# Editing a minibinder against a VRR-NUC domain-containing protein

The target is a VRR-NUC domain-containing protein from Candidatus Magasanikbacteria.

Target sequence: MRPKSLKEKQIRQQVISYIKMKGYFWWYNLQGLGCFLGLPDIFLLCKGQLLGIEFKTEKGMQSDMQKNFEQLFGEHGGLYYVVRKLEDFLEIEKIFNYKIWRKSSISKSTS

Starting minibinder sequence: MSMEEMREIARKFVEELRKRLKNILWINVVEQDGKIFVMAGEDNEDSEEPNIYKAIIEPDGVVVPEGDYEEAQELAREIVEKVLSQ

Predicted complex (target, then binder):
């Protein structure tokens, strides 16, 4: 899949470069035969949480297919974000590092 | 190294990038977890992918991460060596 614009491409490459530098486990979603329509640009998996990240310019809008994927993804417990600048990802990173890792701190067997 | 020393290294690294690179798209300096992450993207007219330059400044030293572009890694290492020798 080719990027929609040079500015959007630049944002995507910037944020992914940061993701690579931090050592997160991530991959591109390339549109091809058999792919679910409307996949975000990348997935990032950390500590059992799957994040879908779609890159857009400040004025960029999701397609109908992307909105459909976002809804279904969220219904099944996925986290979906639209990222328009590096700072948007830095905020997700804070939430991701803090709130996502409460998986084992409260056992149902003790409550 | 202190955070002030690390910030000075980051500043010098960025300064050198600006001297050597021609078509800079972005430069980012992110302080997090006692480290400084420096990144720069340079437009490559012959490719759809920018040249990416990275350095991670830690209290124990400066690391140039592995990447997909060896020439950018080599330049980043050269700049790190220059900055640390000053």
């Amino acid at each position: 899949m080719r990027p929609k614009s040079l500015k959007e491409k630049q944002i995507r490459q910037q944020v992914i470069s940061y993701i690579k530098m931090k050592g997160y486990f991530w991959w591109y979603n390339l549109q091809g035969l058999g792919c679910f329509l409307g996949l975000p640009d990348i997935f990032l998996l950390c500590k059992g949480q799957l994040l879908g990240i779609e890159f857009k310019t400040e004025k960029g809008m999701q397609s109908d297919m992307q909105k459909n994927f976002e809804q279904l993804f969220g219904e099944h417990g996925g986290l979906y974000y639209v990222v328009r600048k590096l700072e948007d990802f830095l905020e997700i990173e804070k939430i991701f590092n803090y709130k996502i890792w409460r998986k084992s701190s409260i056992s149902k067997s003790t409550s | 190294m202190s955070m002030e020393e690390m910030r000075e290294i980051a500043r010098k690294f960025v300064e050198e990038l600006r001297k050597r690179l021609k078509n800079i798209l972005w430069i980012n300096v992110v302080e997090q977890d006692g480290k400084i992450f420096v990144m720069a993207g340079e437009d490559n007219e012959d490719s759809e992918e920018p040249n990416i330059y990275k350095a991670i400044i830690e209290p124990d030293g400066v690391v140039v991460p592995e990447g997909d572009y060896e020439e950018a890694q080599e330049l980043a290492r050269e700049i790190v060596e220059k900055v640390l020798s000053q």

All structures and changes in binding described here are computed predictions, and none has been measured in the laboratory.

## Trial 1: E48P

The edit E48P, in a binder loop, is predicted to be very harmful compared with the starting design. Glu48 makes backbone hydrogen bonds with the target's Lys9 and Gln13, and with proline in its place the binder cannot be positioned reliably. Proline has no amide hydrogen and restricts the backbone, so it may deny the loop the shape those bonds require. The starting design remains the current lead.

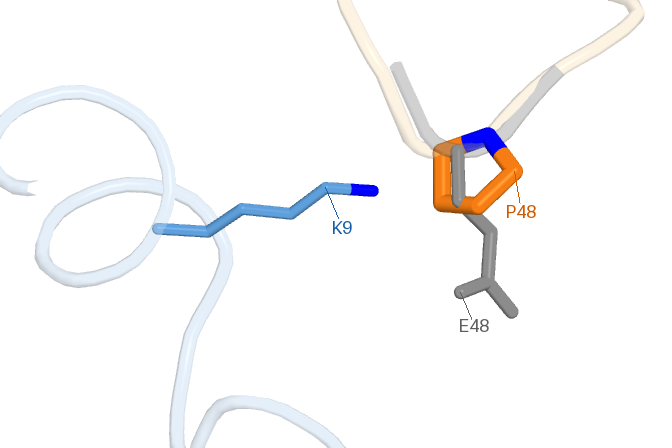
E48P is overlaid on the earlier pose near target Lys9, with the old side chain in gray, the new one in orange and the target residue in blue. Throughout, dashed lines are the polar contacts of just the one model drawn; the text goes by what most predictions agree on, which may be fewer bonds.

## Trial 2: A55V

On the binder's third strand, A55V is predicted to be harmful. Ala55 only grazes the target's Met21, and the valine variant has no dependable placement. A branched side chain might crowd its neighbors within the binder, but the contacts do not explain the result. Alanine stays.

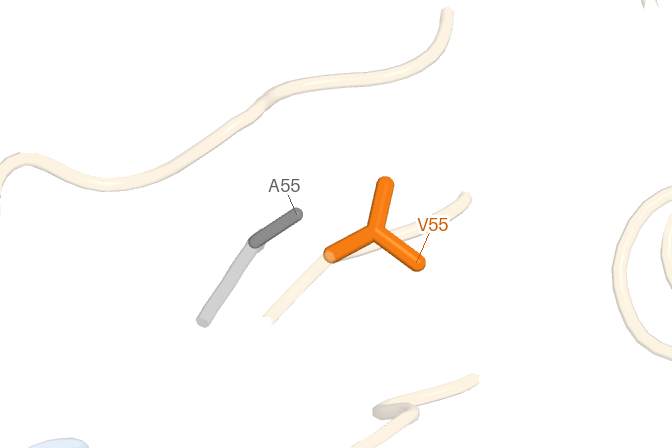
A55V is shown in close-up, with no target residue near enough to be drawn.

## Trial 3: Q32R

Q32R, on the binder's first strand, is predicted to be helpful. Gln32 forms hydrogen bonds with the target's Lys22 and Glu93. Arg32 instead makes a salt bridge with Glu93, donates a hydrogen bond to the backbone of target Leu90, and lies against both Leu90 and target Lys94. Arginine's reach and charged tip probably suit this site well enough to outweigh the nearby positive charge of Lys94.

Elsewhere, binder Trp26 gains contact with target Gln13 and binder Asp33 pairs with target Lys22, while binder Glu49 loses its hydrogen bond to Gln13. This variant becomes the current lead.

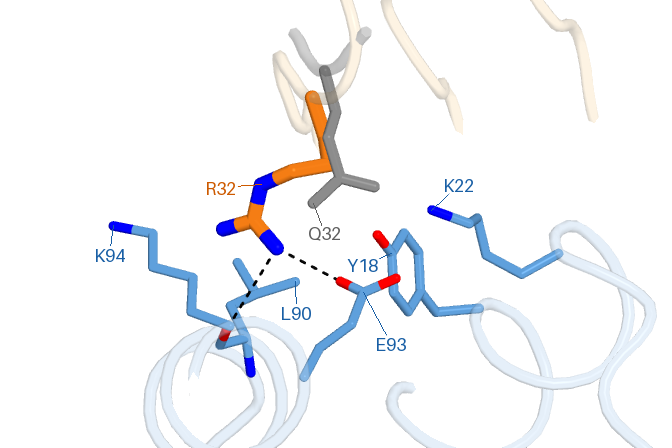
Q32R is shown with target Tyr18, Lys22, Leu90, Glu93 and Lys94.

## Trial 4: K54I

The third-strand edit K54I is predicted to be harmful. Both lysine and isoleucine rest against the target's Met21, but the binder shifts. Its Val30 leaves target Tyr18, and its Asp33 and Phe37 lose their respective salt bridge and packing with target Lys22. The flexible hydrocarbon stem of lysine may already supply what Met21 needs, while a stiffer, branched side chain disturbs the wider fit. The edit is dropped.

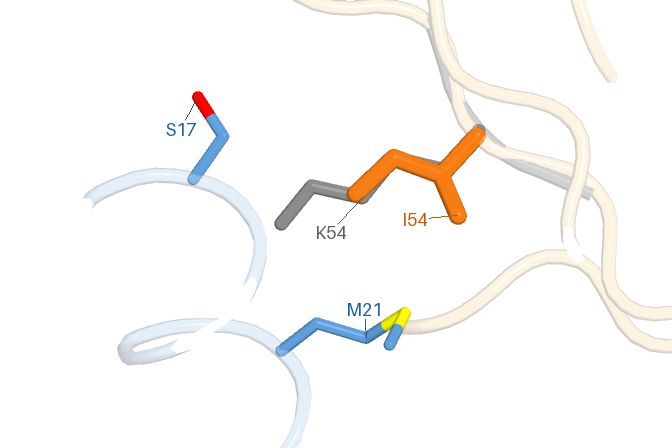
K54I appears beside target Ser17 and Met21, with the old binder laid onto the new pose.

## Trial 5: W26H+R32H

Together, the first-strand edits W26H+R32H are predicted to be very harmful. In the current lead, Trp26 lies across the target's Gln10, Gln13 and Gln14, while Arg32 engages target Leu90, Glu93 and Lys94. No trustworthy complex emerges for the variant. Histidine offers less surface than tryptophan, and it is shorter than arginine and mostly uncharged, so either edit could be responsible. Neither is kept.

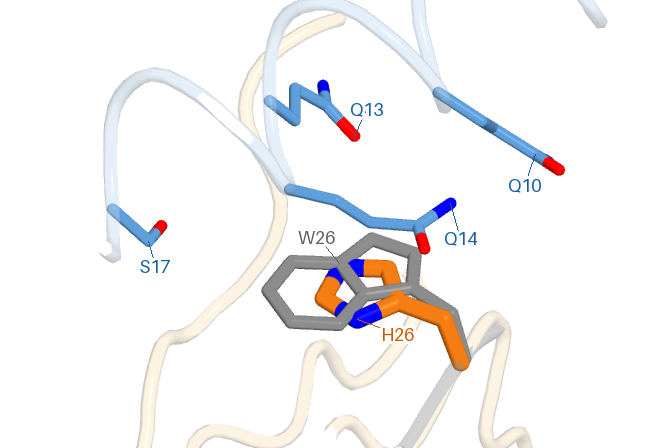
W26H is overlaid on the earlier pose with target Gln10, Gln13, Gln14 and Ser17.

## Trial 6: F37R

Placing arginine on the second strand through F37R is predicted to be strongly harmful. The binder's Phe37 sits against target Met21 and Lys22, whereas Arg37 scarcely reaches Met21. The binder moves, picking up contacts with target Gln10, Gln14 and Ser17, but its first strand loses packing against target Leu86 and Leu90. A nonpolar ring plausibly suits methionine and the stem of lysine much better than another positive charge does. Phe37 is retained.

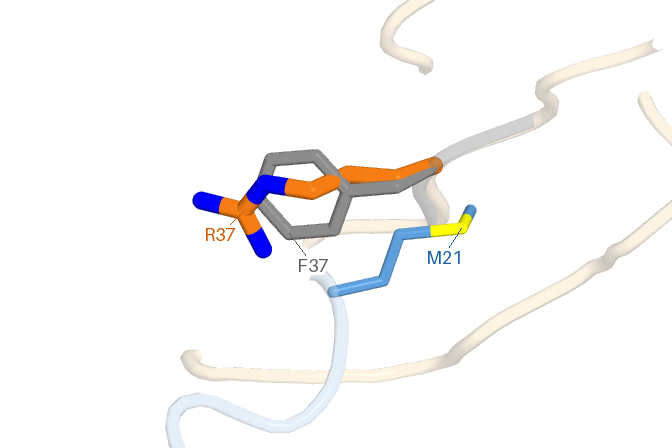
F37R is shown near target Met21, with the old binder laid onto the new pose.

## Trial 7: F37K+V38A

The second-strand pair F37K+V38A is predicted to be very harmful. It removes the ring that covers the target's Met21 and Lys22 and shortens the binder's Val38, which only brushes Met21. Where the variant would sit is uncertain. The result agrees with trial 6 in disfavoring a positive side chain at position 37, although losing valine could also loosen the binder's fold. The current lead stands.

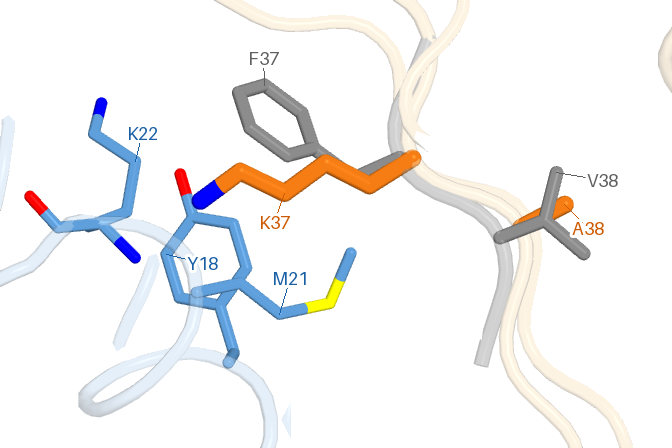
F37K+V38A is overlaid on the earlier pose with target Tyr18, Met21 and Lys22.

## Trial 8: W26H+V38F

W26H+V38F, spanning the first and second strands, is predicted to be severely harmful. The binder gives up the broad ring that meets target Gln10, Gln13 and Gln14, and gains bulk at a position with only marginal contact to target Met21. The resulting model is too uncertain to show new contacts. Lost surface at position 26 and crowding at position 38 are both plausible causes, and both edits are discarded.

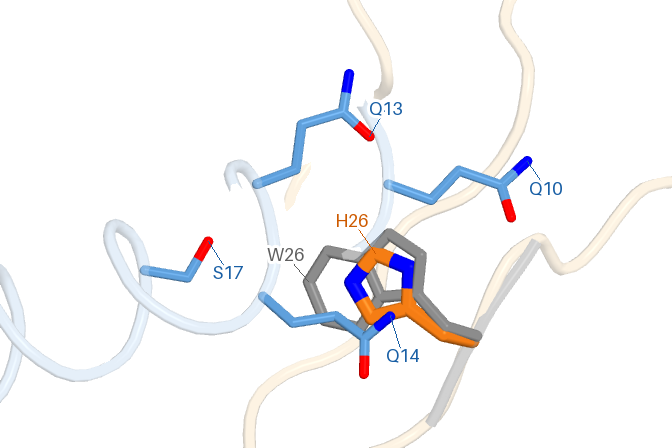
Target Gln10, Gln13, Gln14 and Ser17 are drawn around W26H, overlaid on the earlier pose.

## Trial 9: W26H+K54I

The combination W26H+K54I is predicted to be very harmful. It alters the binder's contacts with target Gln10, Gln13 and Gln14 at one site and Met21 at the other, leaving no reliable arrangement of the two chains. K54I alone does less damage to the same lead in trial 4, so W26H appears to add a cost of its own, perhaps because its smaller ring cannot span the glutamines. The pair is set aside.

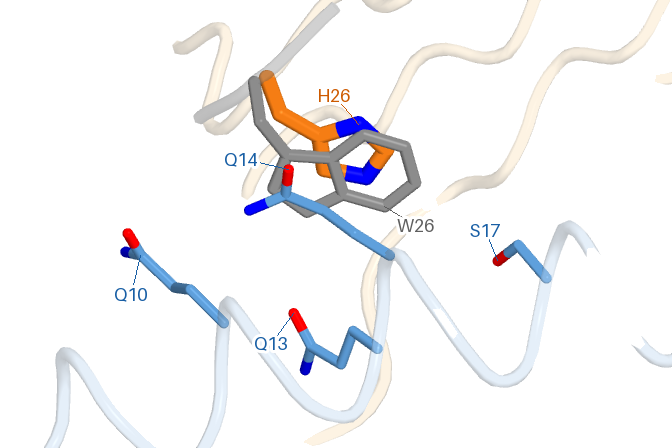
W26H is placed on the earlier pose beside target Gln10, Gln13, Gln14 and Ser17.

## Trial 10: M39Y+P50W

Introducing aromatic side chains with M39Y+P50W is predicted to be strongly harmful. Met39, on the binder's second strand, nestles against target Ser17, Tyr18 and Met21, and Pro50, in a binder loop, touches target Gln13. The variant has no clear position on the target. Tyrosine may bury a hydroxyl without a partner, or tryptophan may reshape the loop, and this trial cannot distinguish the two. The current lead is unchanged.

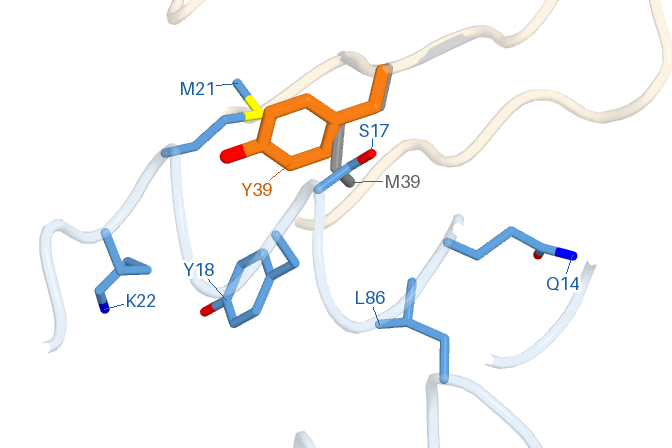
M39Y is overlaid on the earlier pose among target Gln14, Ser17, Tyr18, Met21, Lys22 and Leu86.

## Trial 11: N28Q+D33G

N28Q+D33G is predicted to be very harmful. On the binder's first strand, Asn28 hydrogen-bonds to target Gln14 and leans on target Leu86, while Asp33 in the following loop forms a salt bridge with target Lys22. After the edits, no placement can be trusted. Glutamine may carry its amide too far for the hydrogen bond, and glycine both removes a charge and makes the loop more flexible. Their effects are not separated, and neither goes forward.

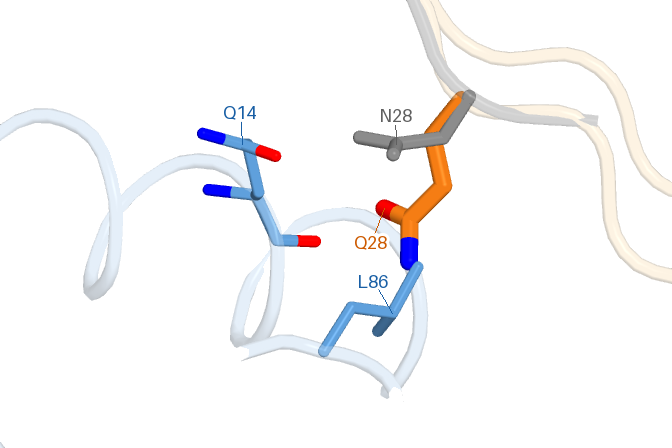
N28Q is overlaid on the earlier pose with target Gln14 and Leu86.

## Trial 12: W26S+R32Q

On the first strand, W26S+R32Q is predicted to be severely harmful. The binder loses both the ring lying on target Gln10, Gln13 and Gln14 and the charge paired with target Glu93, and its position becomes uncertain. R32Q undoes the gain of trial 3, but the present loss is larger than that gain, which suggests that the small serine also contributes. Trp26 and Arg32 remain in the current lead.

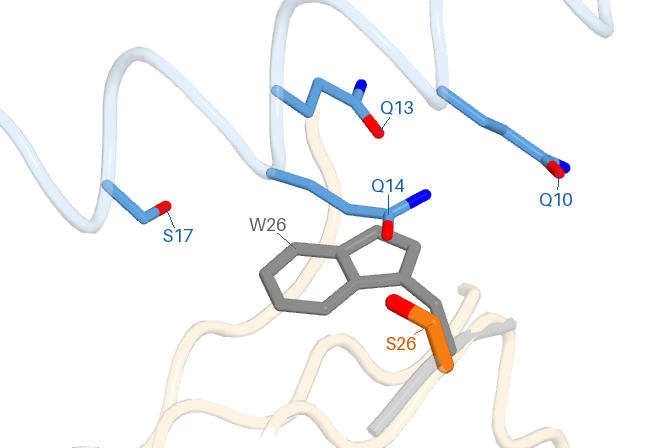
W26S is overlaid on the earlier pose near target Gln10, Gln13, Gln14 and Ser17.

## Trial 13: M39N+A55G

The edits M39N+A55G are predicted to be very harmful. The binder's Met39 contacts target Ser17, Tyr18 and Met21, and its Ala55 lies at the fringe of Met21. The variant yields no dependable contacts for comparison. Short, polar asparagine is probably a poor match for this largely nonpolar patch, and glycine may also destabilize the third strand. Neither edit is adopted.

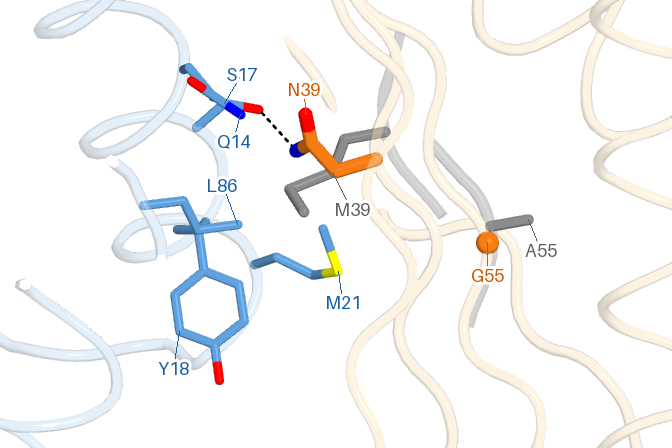
M39N+A55G is shown with target Gln14, Ser17, Tyr18, Met21 and Leu86.

## Trial 14: N28D+M39F

The pair N28D+M39F is predicted to be very helpful. The binder's Asp28 keeps asparagine's hydrogen bond to target Gln14 and its contact with target Leu86. Binder Phe39 still meets target Tyr18 and Met21, but exchanges target Ser17 for Leu86. Binder Arg32 loses its packing against target Leu90.

The phenyl ring probably joins the nonpolar side chains of the target into a better-covered patch, without the hydroxyl of the tyrosine in trial 10. Aspartate preserves the length of asparagine, unlike the glutamine in trial 11, and its charge may suit this lysine-rich target. Neither edit is tested alone, so the credit belongs to the pair, and both enter the current lead.

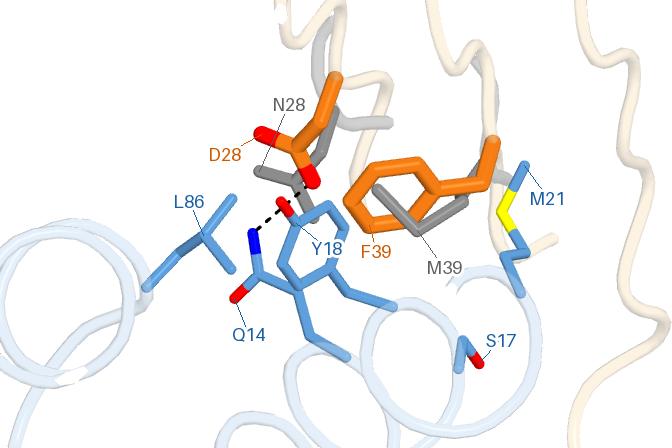
N28D+M39F is shown with target Gln14, Ser17, Tyr18, Met21 and Leu86.

## Trial 15: R18E+K35I

R18E+K35I, in the binder's first helix and second strand, is predicted to be helpful. Binder position 18 has no lasting contact with the target before or after the edit. Nor does binder Lys35, and its replacement, Ile35, only skims target Trp101. The salt bridge between binder Asp33 and target Lys22 is lost.

These contacts do not account for the gain. Both edits make the binder's net charge more negative, which might favor association with a positively charged target. They are carried forward together in the current lead.

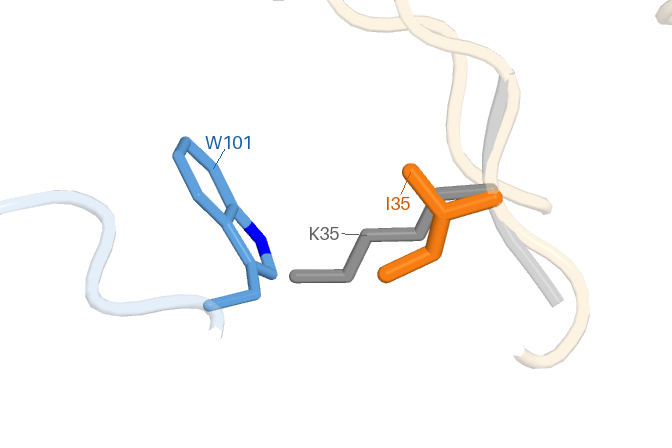
K35I appears near target Trp101, with the old binder laid onto the new pose.

## Trial 16: L25Q+E48K

Taken together, L25Q+E48K are predicted to be harmful. Leu25, on the binder's first strand, rests on target Gln10, which glutamine hardly reaches. Binder Glu48 has backbone hydrogen bonds with target Lys9 and Gln13 and a salt bridge with Lys9, whereas Lys48 holds no steady contact.

The binder shifts, and its Trp26 gains contacts with target Leu6, Gln10 and Gln13. Meanwhile its Asp28 leaves target Leu86 and its Val30 leaves target Tyr18 and Leu90. Repulsion between the new lysine and target Lys9 is a reasonable explanation, though L25Q may share the blame. Both edits are rejected.

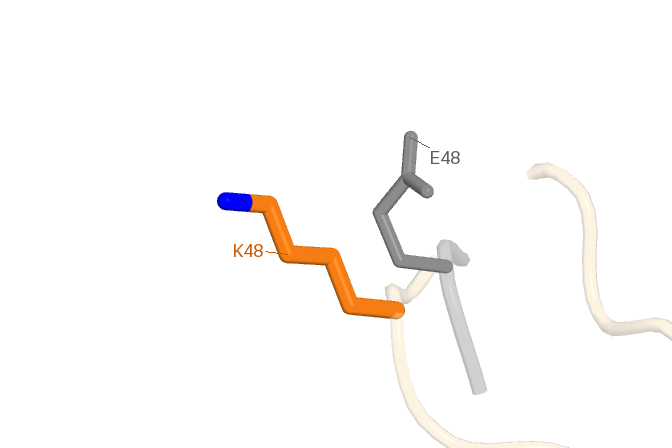
E48K is shown with the old binder laid onto the new pose and no target residue near enough to be drawn.

## Trial 17: K54L

K54L, on the third strand, is predicted to be harmful. Leucine keeps lysine's contact with target Met21 and adds one with target Trp101, but the binder sits differently. As with isoleucine in trial 4, a branched nonpolar side chain may make its local contacts at the expense of the overall fit, although the contacts alone do not establish the cause. The binder keeps Lys54.

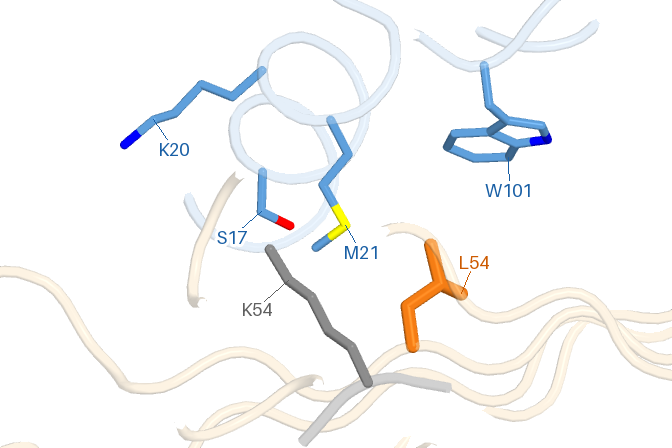
K54L is shown with target Ser17, Lys20, Met21 and Trp101.

## The resulting design and what the target favors

The best design is the lead from trial 15, carrying R18E+N28D+Q32R+K35I+M39F. It is predicted to bind far better than the starting design, and its interface is modelled with confidence.

Final minibinder sequence: MSMEEMREIARKFVEELEKRLKNILWIDVVERDGIIFVFAGEDNEDSEEPNIYKAIIEPDGVVVPEGDYEEAQELAREIVEKVLSQ

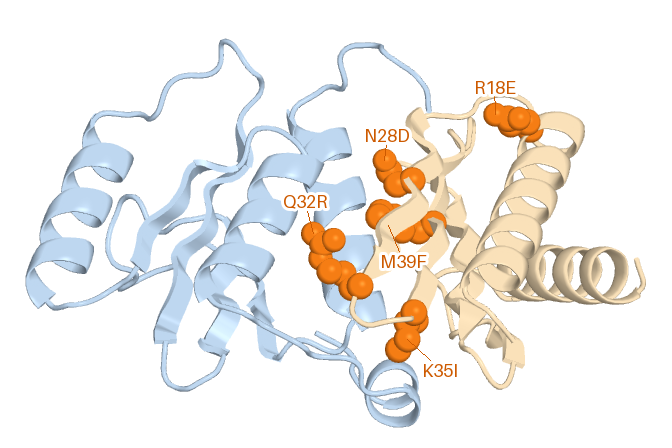
The whole final complex is shown with the target in pale blue, the binder in pale orange and the side chains that differ from the start as orange spheres.

The predictions favor a binder whose strands cover the target's Tyr18, Met21, Leu86, Leu90 and Trp101 with nonpolar side chains. The binder's Phe37 and Phe39 occupy the center, supported by its Val30 and Ile56. Beside them, a broad ring at binder position 26 suits target Gln13 and Gln14, and a short polar side chain at position 28 supplies a hydrogen bond to Gln14. The evidence for Asp28 and Phe39 is joint, and Trp26 is only ever replaced alongside another edit.

Around this center, the predictions favor complementary charges: binder Arg32 with target Glu93, and binder Glu48 with target Lys9. Binder Asp68 likewise pairs with target Lys20, though no trial tests it. A more negative binder surface may also help.

The predictions argue against a positive side chain at binder position 37, proline at 48, valine at 55, and isoleucine or leucine in place of Lys54. Paired edits also cast doubt on smaller side chains at 26, tyrosine or asparagine at 39, and lysine at 48. Above all, they disfavor edits that move the binder's strands off the target's nonpolar patch, even when new contacts appear elsewhere.